How can a small binding domain grip a surface where greasy side chains, charges and backbone hydrogen-bonding groups lie side by side? Any polar group it covers gives up water and needs a new partner, while the hydrophobic groups need a matching shape. That is the problem posed by this site, a patch of strands and loops on a phage tail protein from Alteromonadaceae. The binder is a nanobody (VHH) of 115 residues.

The target, which may be one domain of the protein: MKPLPKLYTNSHYPLTLIYKDKDGVPIDITGYTAKLVIRRSLYTTPEIEKTATIGGLDGEITFTVEPADTVDILEADVDAAKYLMGAVMTDTAGKTLTILQSQIEVRRNIVQS

The starting nanobody: EVQLVESGGGLVQTGDSLRLSCAASGSDEEFDAMAWFRQAPGKQRELVARVIKSGREDYADFAKVRFTISRDTAKQTVYLQMSSLRPEDTAVYYCAVDLRVIRYWGQGTQVTVSS

Computed backbone of the complex, before any changes:
Amino acid sequence: MKPLPKLYTNSHYPLTLIYKDKDGVPIDITGYTAKLVIRRSLYTTPEIEKTATIGGLDGEITFTVEPADTVDILEADVDAAKYLMGAVMTDTAGKTLTILQSQIEVRRNIVQS
Amino acid sequence: EVQLVESGGGLVQTGDSLRLSCAASGSDEEFDAMAWFRQAPGKQRELVARVIKSGREDYADFAKVRFTISRDTAKQTVYLQMSSLRPEDTAVYYCAVDLRVIRYWGQGTQVTVSS
């Protein structure tokens, strides 16, 4: 599995996911909702939770982690750490589907001012 | 990591033709789809055309007659041939590629059509 790009603190990090059928054709997800969670472990409170913008007919699910979301994410003395990152989507009938189960490296941005 | 480089945008007159190119790199897998989107000022980004790995092409209604998407699989490059351009086609045109569940975006190339 190829690693996702690093998430630098105090930066925008856009992530676009596409919900597709088995042939790679995007599926109409109008009316769905989706949630992204970034957490240190499965047993801690999530550090970041974001709600998606839903693209409807194009199957597009967009999350944007903003600078304010990451200002205090890393502990003091820590320049980088790996976090769990997952996303779920809920259809119009309330059925929840996992659409991303991954890891992401969070790195302290050298440019702070 | 996937990198996209768009080229071919510019300022043209109504009725002109223009060909956009987008070279993708950073994947040894075939992309599930390659596409062009556009975003005019104050409007939401919209699909222009898409080609999926099977060869199927999908066009927005405004593009079906005047625009043609094509790809060079060996070069991992997608093209958009635009004909009979109109002022309402003025927008930033974005290349996008899908690799598995993730869509990657280019930085965009400006197309401006003067009357």
């Amino acid at each position: 599995m190829k690693p996702l790009p690093k998430l630098y603190t105090n930066s925008h990090y856009p992530l676009t996911l596409i919900y597709k059928d088995k042939d790679g054709v995007p599926i109409d997800i109008t009316g769905y909702t989706a949630k992204l969670v970034i957490r240190r472990s499965l047993y801690t409170t999530p550090e970041i939770e974001k709600t998606a913008t839903i693209g409807g007919l194009d199957g597009e699910i967009t999350f944007t982690v903003e600078p304010a979301d990451t200002v205090d994410i890393l502990e003091a003395d820590v320049d980088a750490a790996k976090y769990l990152m997952g996303a779920v989507m809920t259809d119009t009938a309330g059925k929840t589907l996992t659409i991303l189960q991954s890891q992401i490296e969070v790195r302290r941005n050298i440019v702070q001012s | 990591e996937v990198q996209l480089v768009e080229s071919g945008g510019g300022l043209v007159q109504t009725g002109d033709s223009l060909r956009l190119s987008c070279a993708a790199s950073g994947s040894d897998e075939e992309f599930d789809a390659m596409a062009w989107f556009r975003q005019a000022p104050g409007k939401q980004r919209e699909l222009v055309a898409r080609v999926i790995k099977s060869g199927r092409e999908d066009y927005a209604d405004f593009a079906k007659v005047r625009f043609t998407i094509s790809r060079d699989t060996a070069k991992q490059t997608v093209y958009l041939q635009m004909s009979s351009l109109r002022p309402e086609d003025t927008a930033v045109y974005y290349c996008a590629v899908d690799l598995r569940v993730i869509r990657y975006w280019g930085q965009g190339t400006q197309v401006t059509v003067s009357s």

Numbering runs sequentially along each chain and follows no antibody scheme. All structures and binding verdicts here are computed, and none is backed by experiment.

Mutations are always in the binder, whose variable loops are called CDR1, CDR2 and CDR3. Each mutant is made from and compared with the reference, the best design so far, which at first is the starting nanobody.

Problem: Do p.Asp98Phe, p.Val101Ala and p.Ile102Asn leave predicted binding unchanged?

Solution: No, it goes down, and the reference stays. In the reference's CDR3, Asp98 grazes target Ile18 and Lys20, Val101 shares a backbone hydrogen bond with target Ile18, and Ile102 rests against target Leu4. The mutant cannot be placed reliably, so its contacts are unknown. A polar asparagine plausibly suits the target's leucine poorly, but any of the mutations could be responsible.

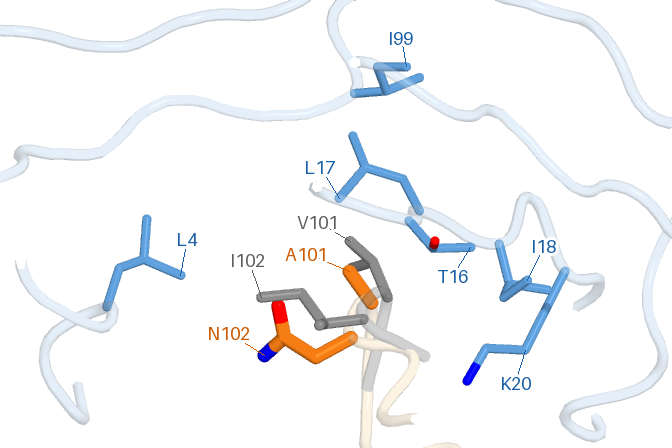
Binder p.Val101Ala and p.Ile102Asn overlaid on the reference pose near target Leu4 and Ile18, with old side chains gray, new ones orange and target residues blue. Only one of the repeated predictions is pictured each time, with dashes for its possible hydrogen bonds; the text counts only contacts that most of the models share.

Problem: Good or bad for predicted binding: p.Ala33Gly, p.Val101Ile and p.Arg103Ile?

Solution: Bad, so none is kept. Binder Ala33, in CDR1, has no lasting contact, whereas Arg103, in CDR3, does several jobs. It pairs backbones with target Thr16, lies across target Thr16 and Ile18, and forms salt bridges with target Asp58 and Glu60. Isoleucine cannot supply that charge, a plausible cost, although no dependable complex emerges to show it.

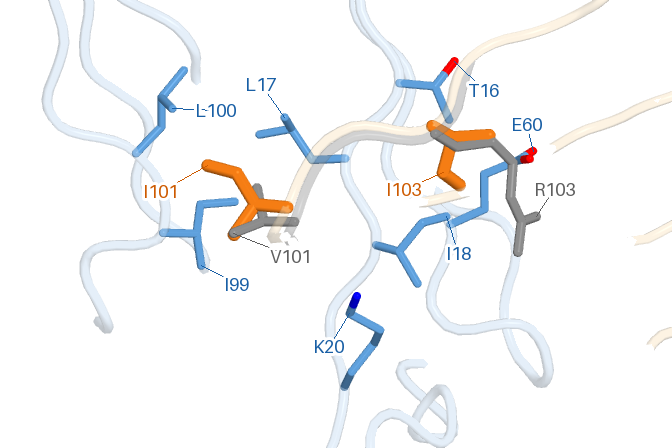
Binder p.Val101Ile and p.Arg103Ile overlaid on the reference pose near target Thr16, Ile18 and Glu60.

Problem: What is the predicted effect of p.Asp28Asn, p.Ile102Val and p.Arg103Asn on binding?

Solution: Negative, and the reference stands. Binder Asp28, in CDR1, pairs with target Lys2. Neutral amides here and at binder position 103 remove charges used in salt bridges, while valine shortens the side chain that meets target Leu4. The mutant's placement is uncertain, and these possible costs cannot be separated.

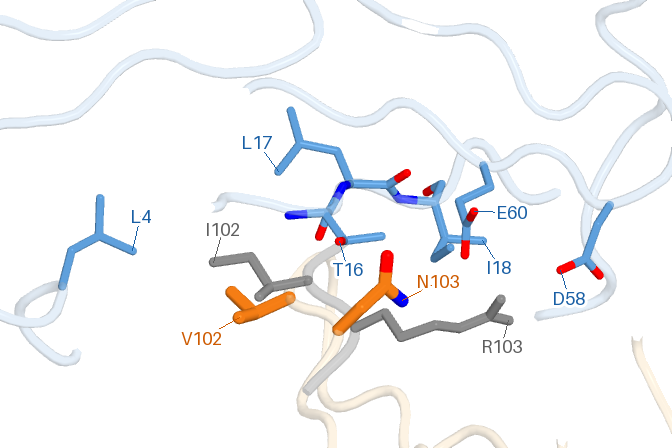
Binder p.Arg103Asn and p.Ile102Val overlaid on the reference pose near target Leu4, Asp58 and Glu60.

Problem: Are p.Arg50Thr, p.Asp98Glu and p.Arg103Asn predicted to make this binder stickier?

Solution: No, less sticky, and they are dropped. Binder Arg50, in CDR2, leans on target Pro26 and, like binder Arg103, pairs with target Asp58. Removing both arginines may leave the target's acidic groups short of partners. With no trustworthy bound structure, the effect of lengthening the acid at binder position 98 remains unknown.

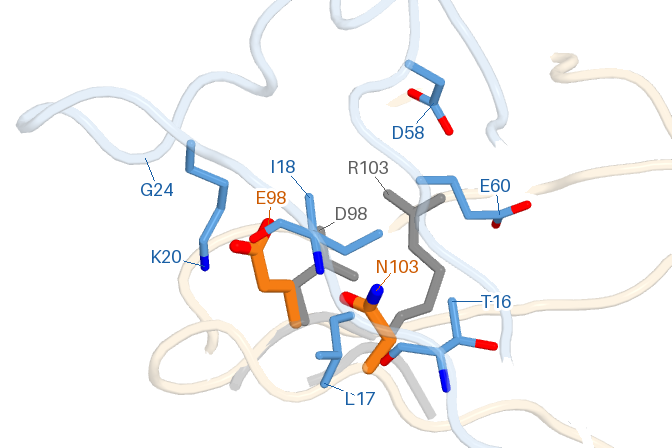
Binder p.Arg103Asn and p.Asp98Glu overlaid on the reference pose near target Lys20, Asp58 and Glu60.

Problem: Do p.Asp28Glu and p.Arg103Ser leave predicted binding unchanged?

Solution: No, it goes down, so the reference remains. Glutamate preserves the charge facing target Lys2, but serine has neither arginine's reach across target Ile18 nor its attraction to target Glu60. Serine is therefore the likelier culprit, though it is not tested alone and the mutant finds no clear orientation.

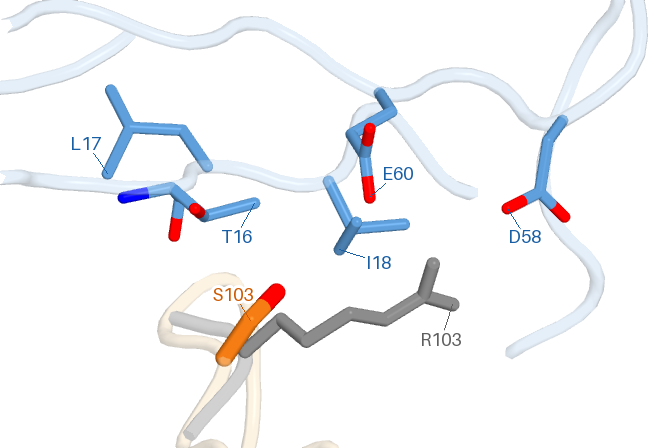
Binder p.Arg103Ser overlaid on the reference pose near target Thr16, Asp58 and Glu60.

Problem: Good or bad for predicted binding: p.Val101Pro?

Solution: Good, by a large margin, and this mutant becomes the reference. Binder Pro101 keeps the backbone hydrogen bond with target Ile18, which proline can accept through its carbonyl despite lacking an amide hydrogen. Its ring restricts the backbone and may hold CDR3 in a shape suited to the target strand.

Nearby contacts also shift. Binder Asp98 now presses against target Lys20 and takes over the salt bridge to it from binder Asp32. Binder Arg100 trades a backbone hydrogen bond with target Lys20 for a bond to the backbone of target Asp21.

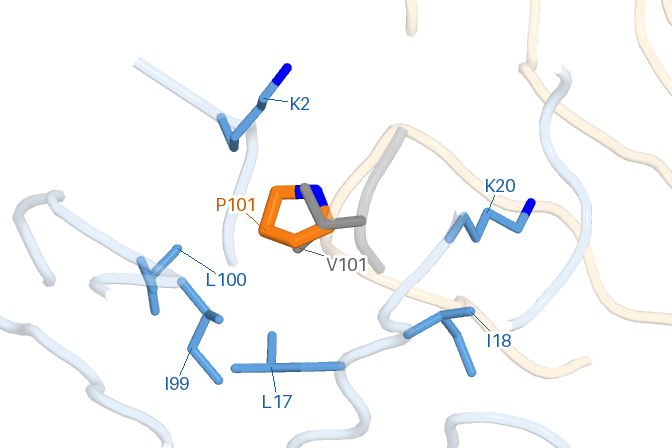
Binder p.Val101Pro beside target Leu17, Ile18 and Lys20.

Problem: What is the predicted effect of p.Pro101Ile and p.Arg103Ile on binding?

Solution: Negative, strongly so, and neither is kept. In the reference these positions bond to the backbones of target Ile18 and Thr16. Isoleucine could do so in principle, yet no reliable complex is found. Losing both proline's rigidity and the salt bridge to target Glu60 is a reasonable explanation.

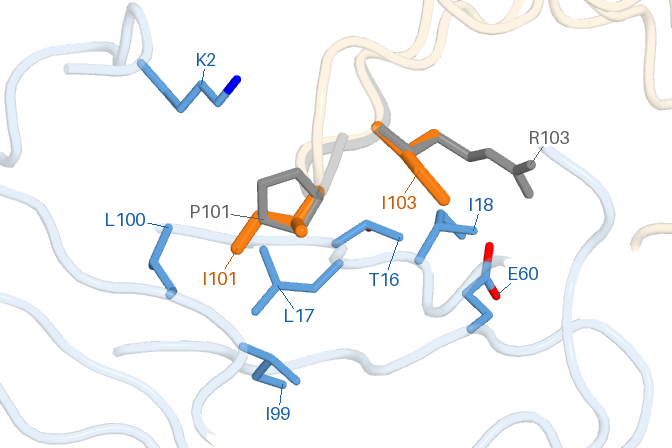
Binder p.Arg103Ile and p.Pro101Ile overlaid on the reference pose near target Thr16, Ile18 and Glu60.

Problem: Are p.Gly26Trp and p.Arg103Leu predicted to make this binder stickier?

Solution: No, far less sticky, and the reference holds. Binder Gly26, in CDR1, only brushes target Pro3, and tryptophan adds much bulk there. Leucine offers hydrocarbon for target Ile18 but no charge for target Glu60. Either mutation could explain why the model cannot settle on an arrangement.

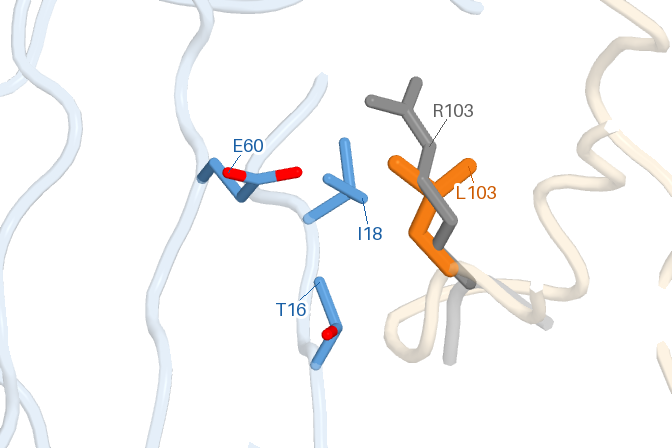
Binder p.Arg103Leu overlaid on the reference pose near target Thr16, Ile18 and Glu60.

Problem: Does p.Pro101Thr leave predicted binding unchanged?

Solution: No, it falls sharply, so proline stays. The backbone bond to target Ile18 can no longer be assessed, because the mutant has no dependable placement. Threonine frees the backbone and brings a hydroxyl near target Leu17, Ile99 and Leu100. The result suggests that this hydrophobic neighborhood prefers a rigid, nonpolar residue.

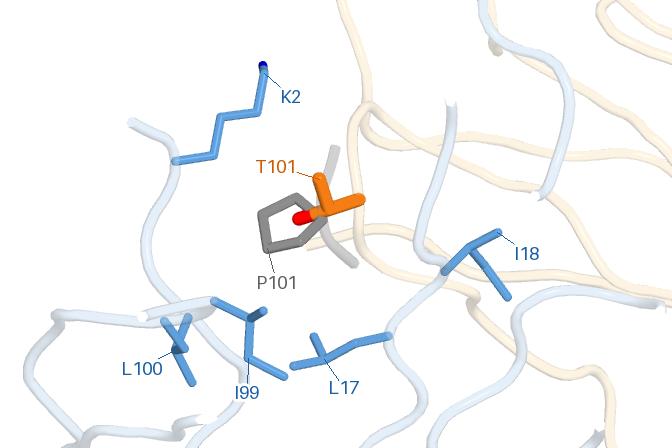
Binder p.Pro101Thr beside target Leu17, Ile18, Ile99 and Leu100.

Problem: Good or bad for predicted binding: p.Arg100Leu?

Solution: Very bad, and it is discarded. Binder Arg100 hydrogen-bonds to the backbone of target Asp21, which a leucine side chain cannot do. Leucine may also be an awkward, greasy neighbor for the charged target stretch from Lys20 to Asp23. Without a credible bound structure, the loss of arginine cannot be told apart from the arrival of leucine.

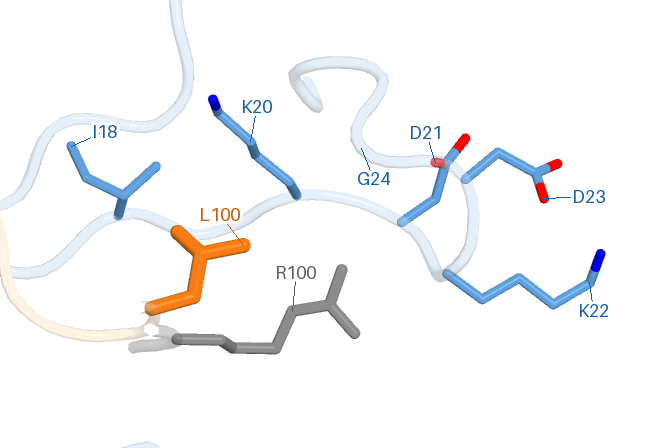
Binder p.Arg100Leu beside target Lys20, Asp21, Lys22 and Asp23.

Problem: What is the predicted effect of p.Arg56Lys, p.Pro101Ile and p.Arg103Ile on binding?

Solution: Negative, by a wide margin, leaving the reference in place. Binder Arg56, in CDR2, just skims target Val25, and lysine preserves its charge. The mutant's contacts are unresolved, but the two isoleucines have already caused a large predicted loss together and probably account for this one.

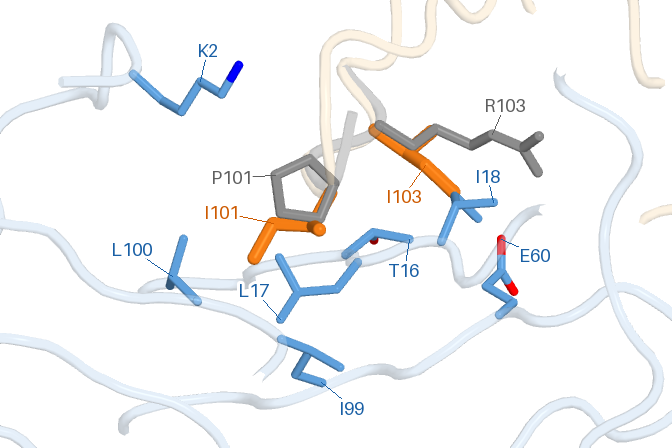
Binder p.Pro101Ile and p.Arg103Ile overlaid on the reference pose near target Thr16, Leu17, Ile18 and Glu60.

Problem: Are p.Arg100Ile and p.Arg103Gly predicted to make this binder stickier?

Solution: No, much less sticky, and both are dropped. Isoleucine puts hydrocarbon where arginine bonds to target Asp21. Glycine removes the whole side chain that covers target Thr16 and Ile18 and reaches target Glu60. Both plausibly contribute, though the mutant's position on the target is too uncertain to tell.

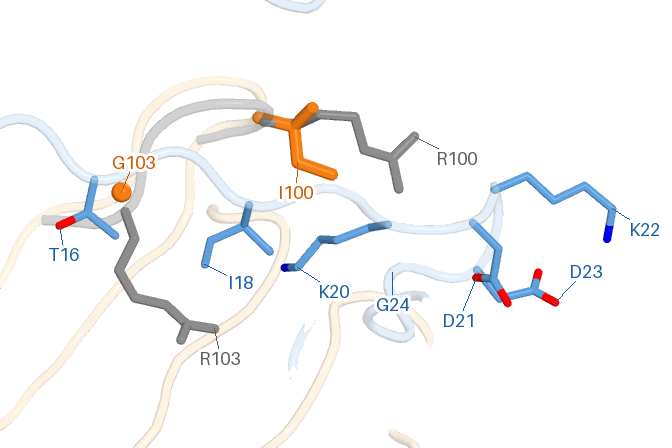
Binder p.Arg100Ile and p.Arg103Gly overlaid on the reference pose near target Thr16, Ile18 and Asp21.

Problem: Do p.Ser27Trp, p.Glu57Thr and p.Asp98Glu leave predicted binding unchanged?

Solution: No, it goes up, and all three enter the reference. In CDR1, binder Ser27 has no lasting contact, whereas Trp27 lies against target Pro3, and aromatic faces generally suit proline rings. Binder Glu98 keeps the salt bridge to target Lys20, though without aspartate's close packing. Binder Arg100 now also rests against that lysine and bonds to its backbone. Position 57, in CDR2, has no persistent target contact before or after. The tryptophan is an appealing explanation, but the credit belongs to the set.

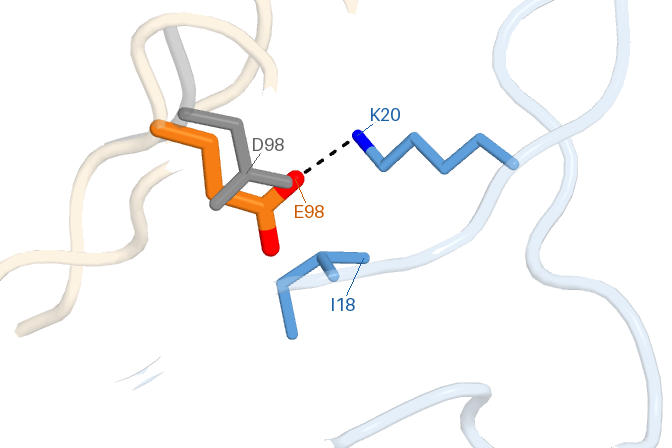
Binder p.Asp98Glu beside target Ile18 and Lys20.

Problem: Good or bad for predicted binding: p.Arg56Lys and p.Arg100Gly?

Solution: Good, and both are carried forward. Binder Lys56 gives up arginine's faint contact with target Asp23 and Val25. Binder Gly100 loses the bond to target Asp21 and the packing against target Lys20, but still makes a backbone hydrogen bond with that lysine. Binder Arg50 gains a bond to the backbone of target Gly24.

Arginine is thus dispensable at binder position 100, at least in this setting. Glycine may let the loop fit where a bulky hydrophobic residue cannot, although its share of the gain is not isolated.

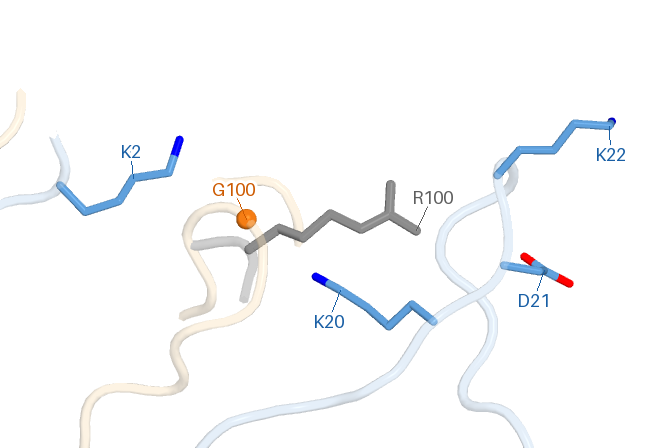
Binder p.Arg100Gly beside target Lys20, Asp21 and Lys22.

Problem: What is the predicted effect of p.Tyr104Ile on binding?

Solution: Positive, and the mutant becomes the reference. Binder Tyr104, in CDR3, sits against target Pro3 and hydrogen-bonds to its backbone, while isoleucine keeps only the packing. In exchange, binder Glu1 and Val2 form backbone bonds with target Lys2 and Pro3 respectively, and binder Trp27 reaches target Met1. The smaller side chain appears to free room, and a backbone partner, so that the two N-termini can pair.

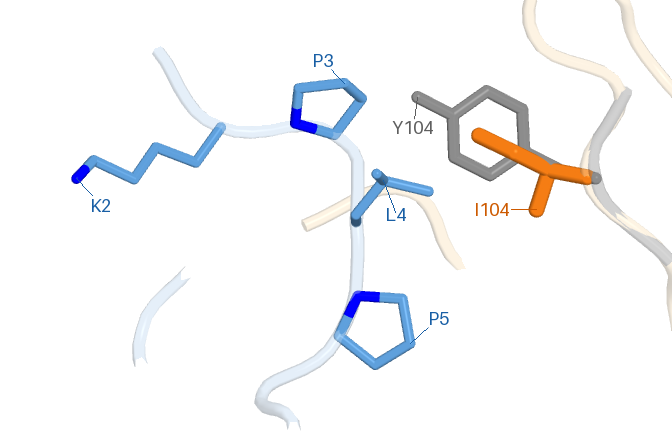
Binder p.Tyr104Ile beside target Lys2, Pro3, Leu4 and Pro5.

Problem: Is p.Ile104Leu predicted to make this binder stickier?

Solution: No, about equally sticky, so the reference keeps isoleucine. Firm contact with target Pro3 gives way to light contact spread over target Pro3, Leu4 and Pro5. The two isomers differ in where they branch, which suggests that moderate size and nonpolar character matter more here than exact shape.

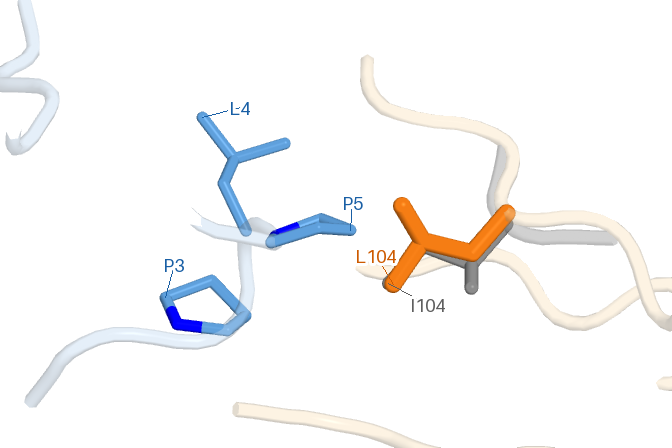
Binder p.Ile104Leu beside target Pro3, Leu4 and Pro5.

Problem: Does p.Arg103Thr leave predicted binding unchanged?

Solution: No, it drops steeply, and arginine stays. Here binder Arg103 is replaced alone, and that is enough to leave no convincing complex. Threonine is uncharged, so it cannot form the salt bridge with target Glu60, and it is probably too short to cover target Thr16 and Ile18. This supports the suspicion raised by the earlier combinations that remove this arginine.

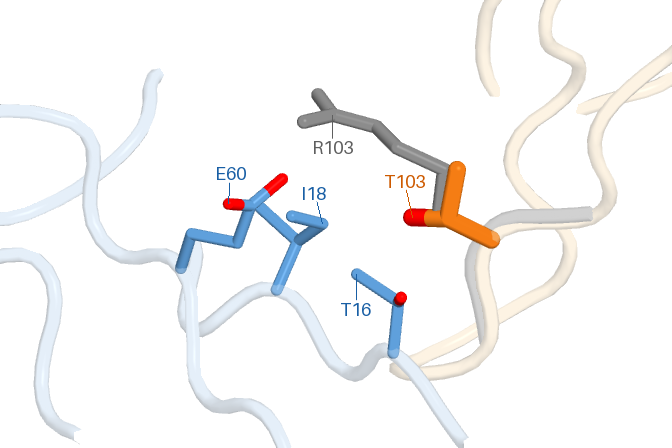
Binder p.Arg103Thr overlaid on the reference pose near target Thr16, Ile18 and Glu60.

Problem: Good or bad for predicted binding: p.Trp27Glu?

Solution: Bad, so tryptophan is retained. Binder Trp27 covers target Met1 and Pro3, whereas glutamate lies against target Lys2. Binder Glu1 and Val2 lose their backbone bonds to the target, and Val2 also loses its packing with target Pro3. The broad aromatic ring seems to steady the target's N-terminus for pairing in a way that a flexible acid does not.

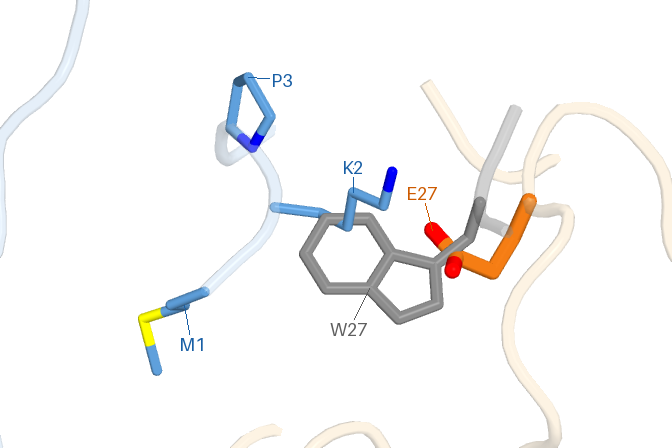
Binder p.Trp27Glu beside target Met1, Lys2 and Pro3.

Problem: What is the predicted effect of p.Trp27Ser, p.Ile52Thr and p.Pro101Ile on binding?

Solution: Negative, heavily so, and the reference is unchanged. Binder Ser27 lets go of target Met1 and Pro3, and the pairing of the N-termini again disappears. In CDR2, Thr52 loses isoleucine's glancing contact with target Asp23 and Gly24. Binder Ile101 keeps the backbone bond to target Ile18 and even adds contact with target Leu17, so its contacts reveal no penalty. Lost rigidity may add to the cost of removing tryptophan, but the shares are unknown.

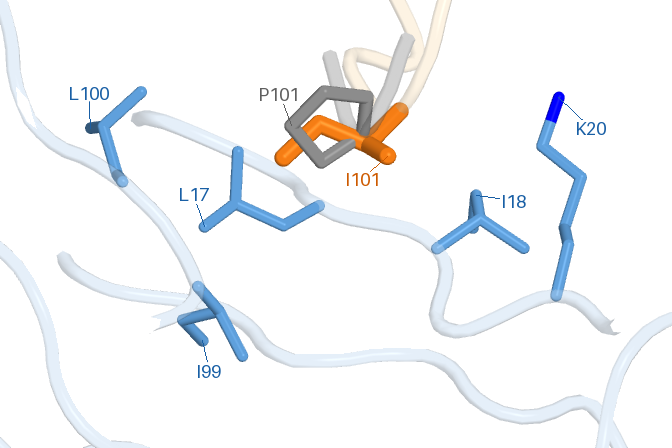
Binder p.Pro101Ile beside target Leu17, Ile18, Ile99 and Leu100.

The best design overall is the reference established by p.Tyr104Ile, which also carries p.Ser27Trp, p.Arg56Lys, p.Glu57Thr, p.Asp98Glu, p.Arg100Gly and p.Val101Pro. It is predicted to bind far better than the starting nanobody, and its interface is modelled with confidence.

Its sequence: EVQLVESGGGLVQTGDSLRLSCAASGWDEEFDAMAWFRQAPGKQRELVARVIKSGKTDYADFAKVRFTISRDTAKQTVYLQMSSLRPEDTAVYYCAVELGPIRIWGQGTQVTVSS

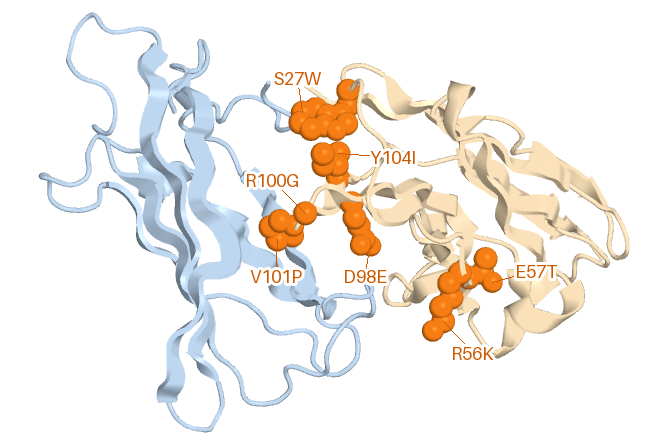
The whole final complex, with the target pale blue, the binder pale orange and side chains that differ from the start as orange spheres.

The predictions favor a binder whose CDR3 runs along the target strand from Thr16 to Lys20, held by backbone hydrogen bonds. The strongest evidence is for a rigid proline at binder position 101 and a long, positive arginine at 103 that reaches target Glu60. Between them, binder Ile102 meets target Leu4, Leu17 and Leu100, which suggests keeping it hydrophobic. An acid at binder position 98 for target Lys20 and glycine at 100 complete this stretch, though Glu98 and Gly100 each arrive alongside other mutations. Binder Arg50 and Trp105 add hydrogen bonds to target Gly24 and Thr16 respectively, although Arg50 also sits near the like charge of target Lys20.

At the target's N-terminus, the predictions favor tryptophan at binder position 27, against target Met1 and Pro3, and a medium aliphatic residue, isoleucine or leucine, at binder position 104. They disfavor replacing binder Pro101, putting an uncharged residue at 103, placing a branched hydrophobic side chain at 100, or trading the ring at 27 for a smaller polar or acidic group.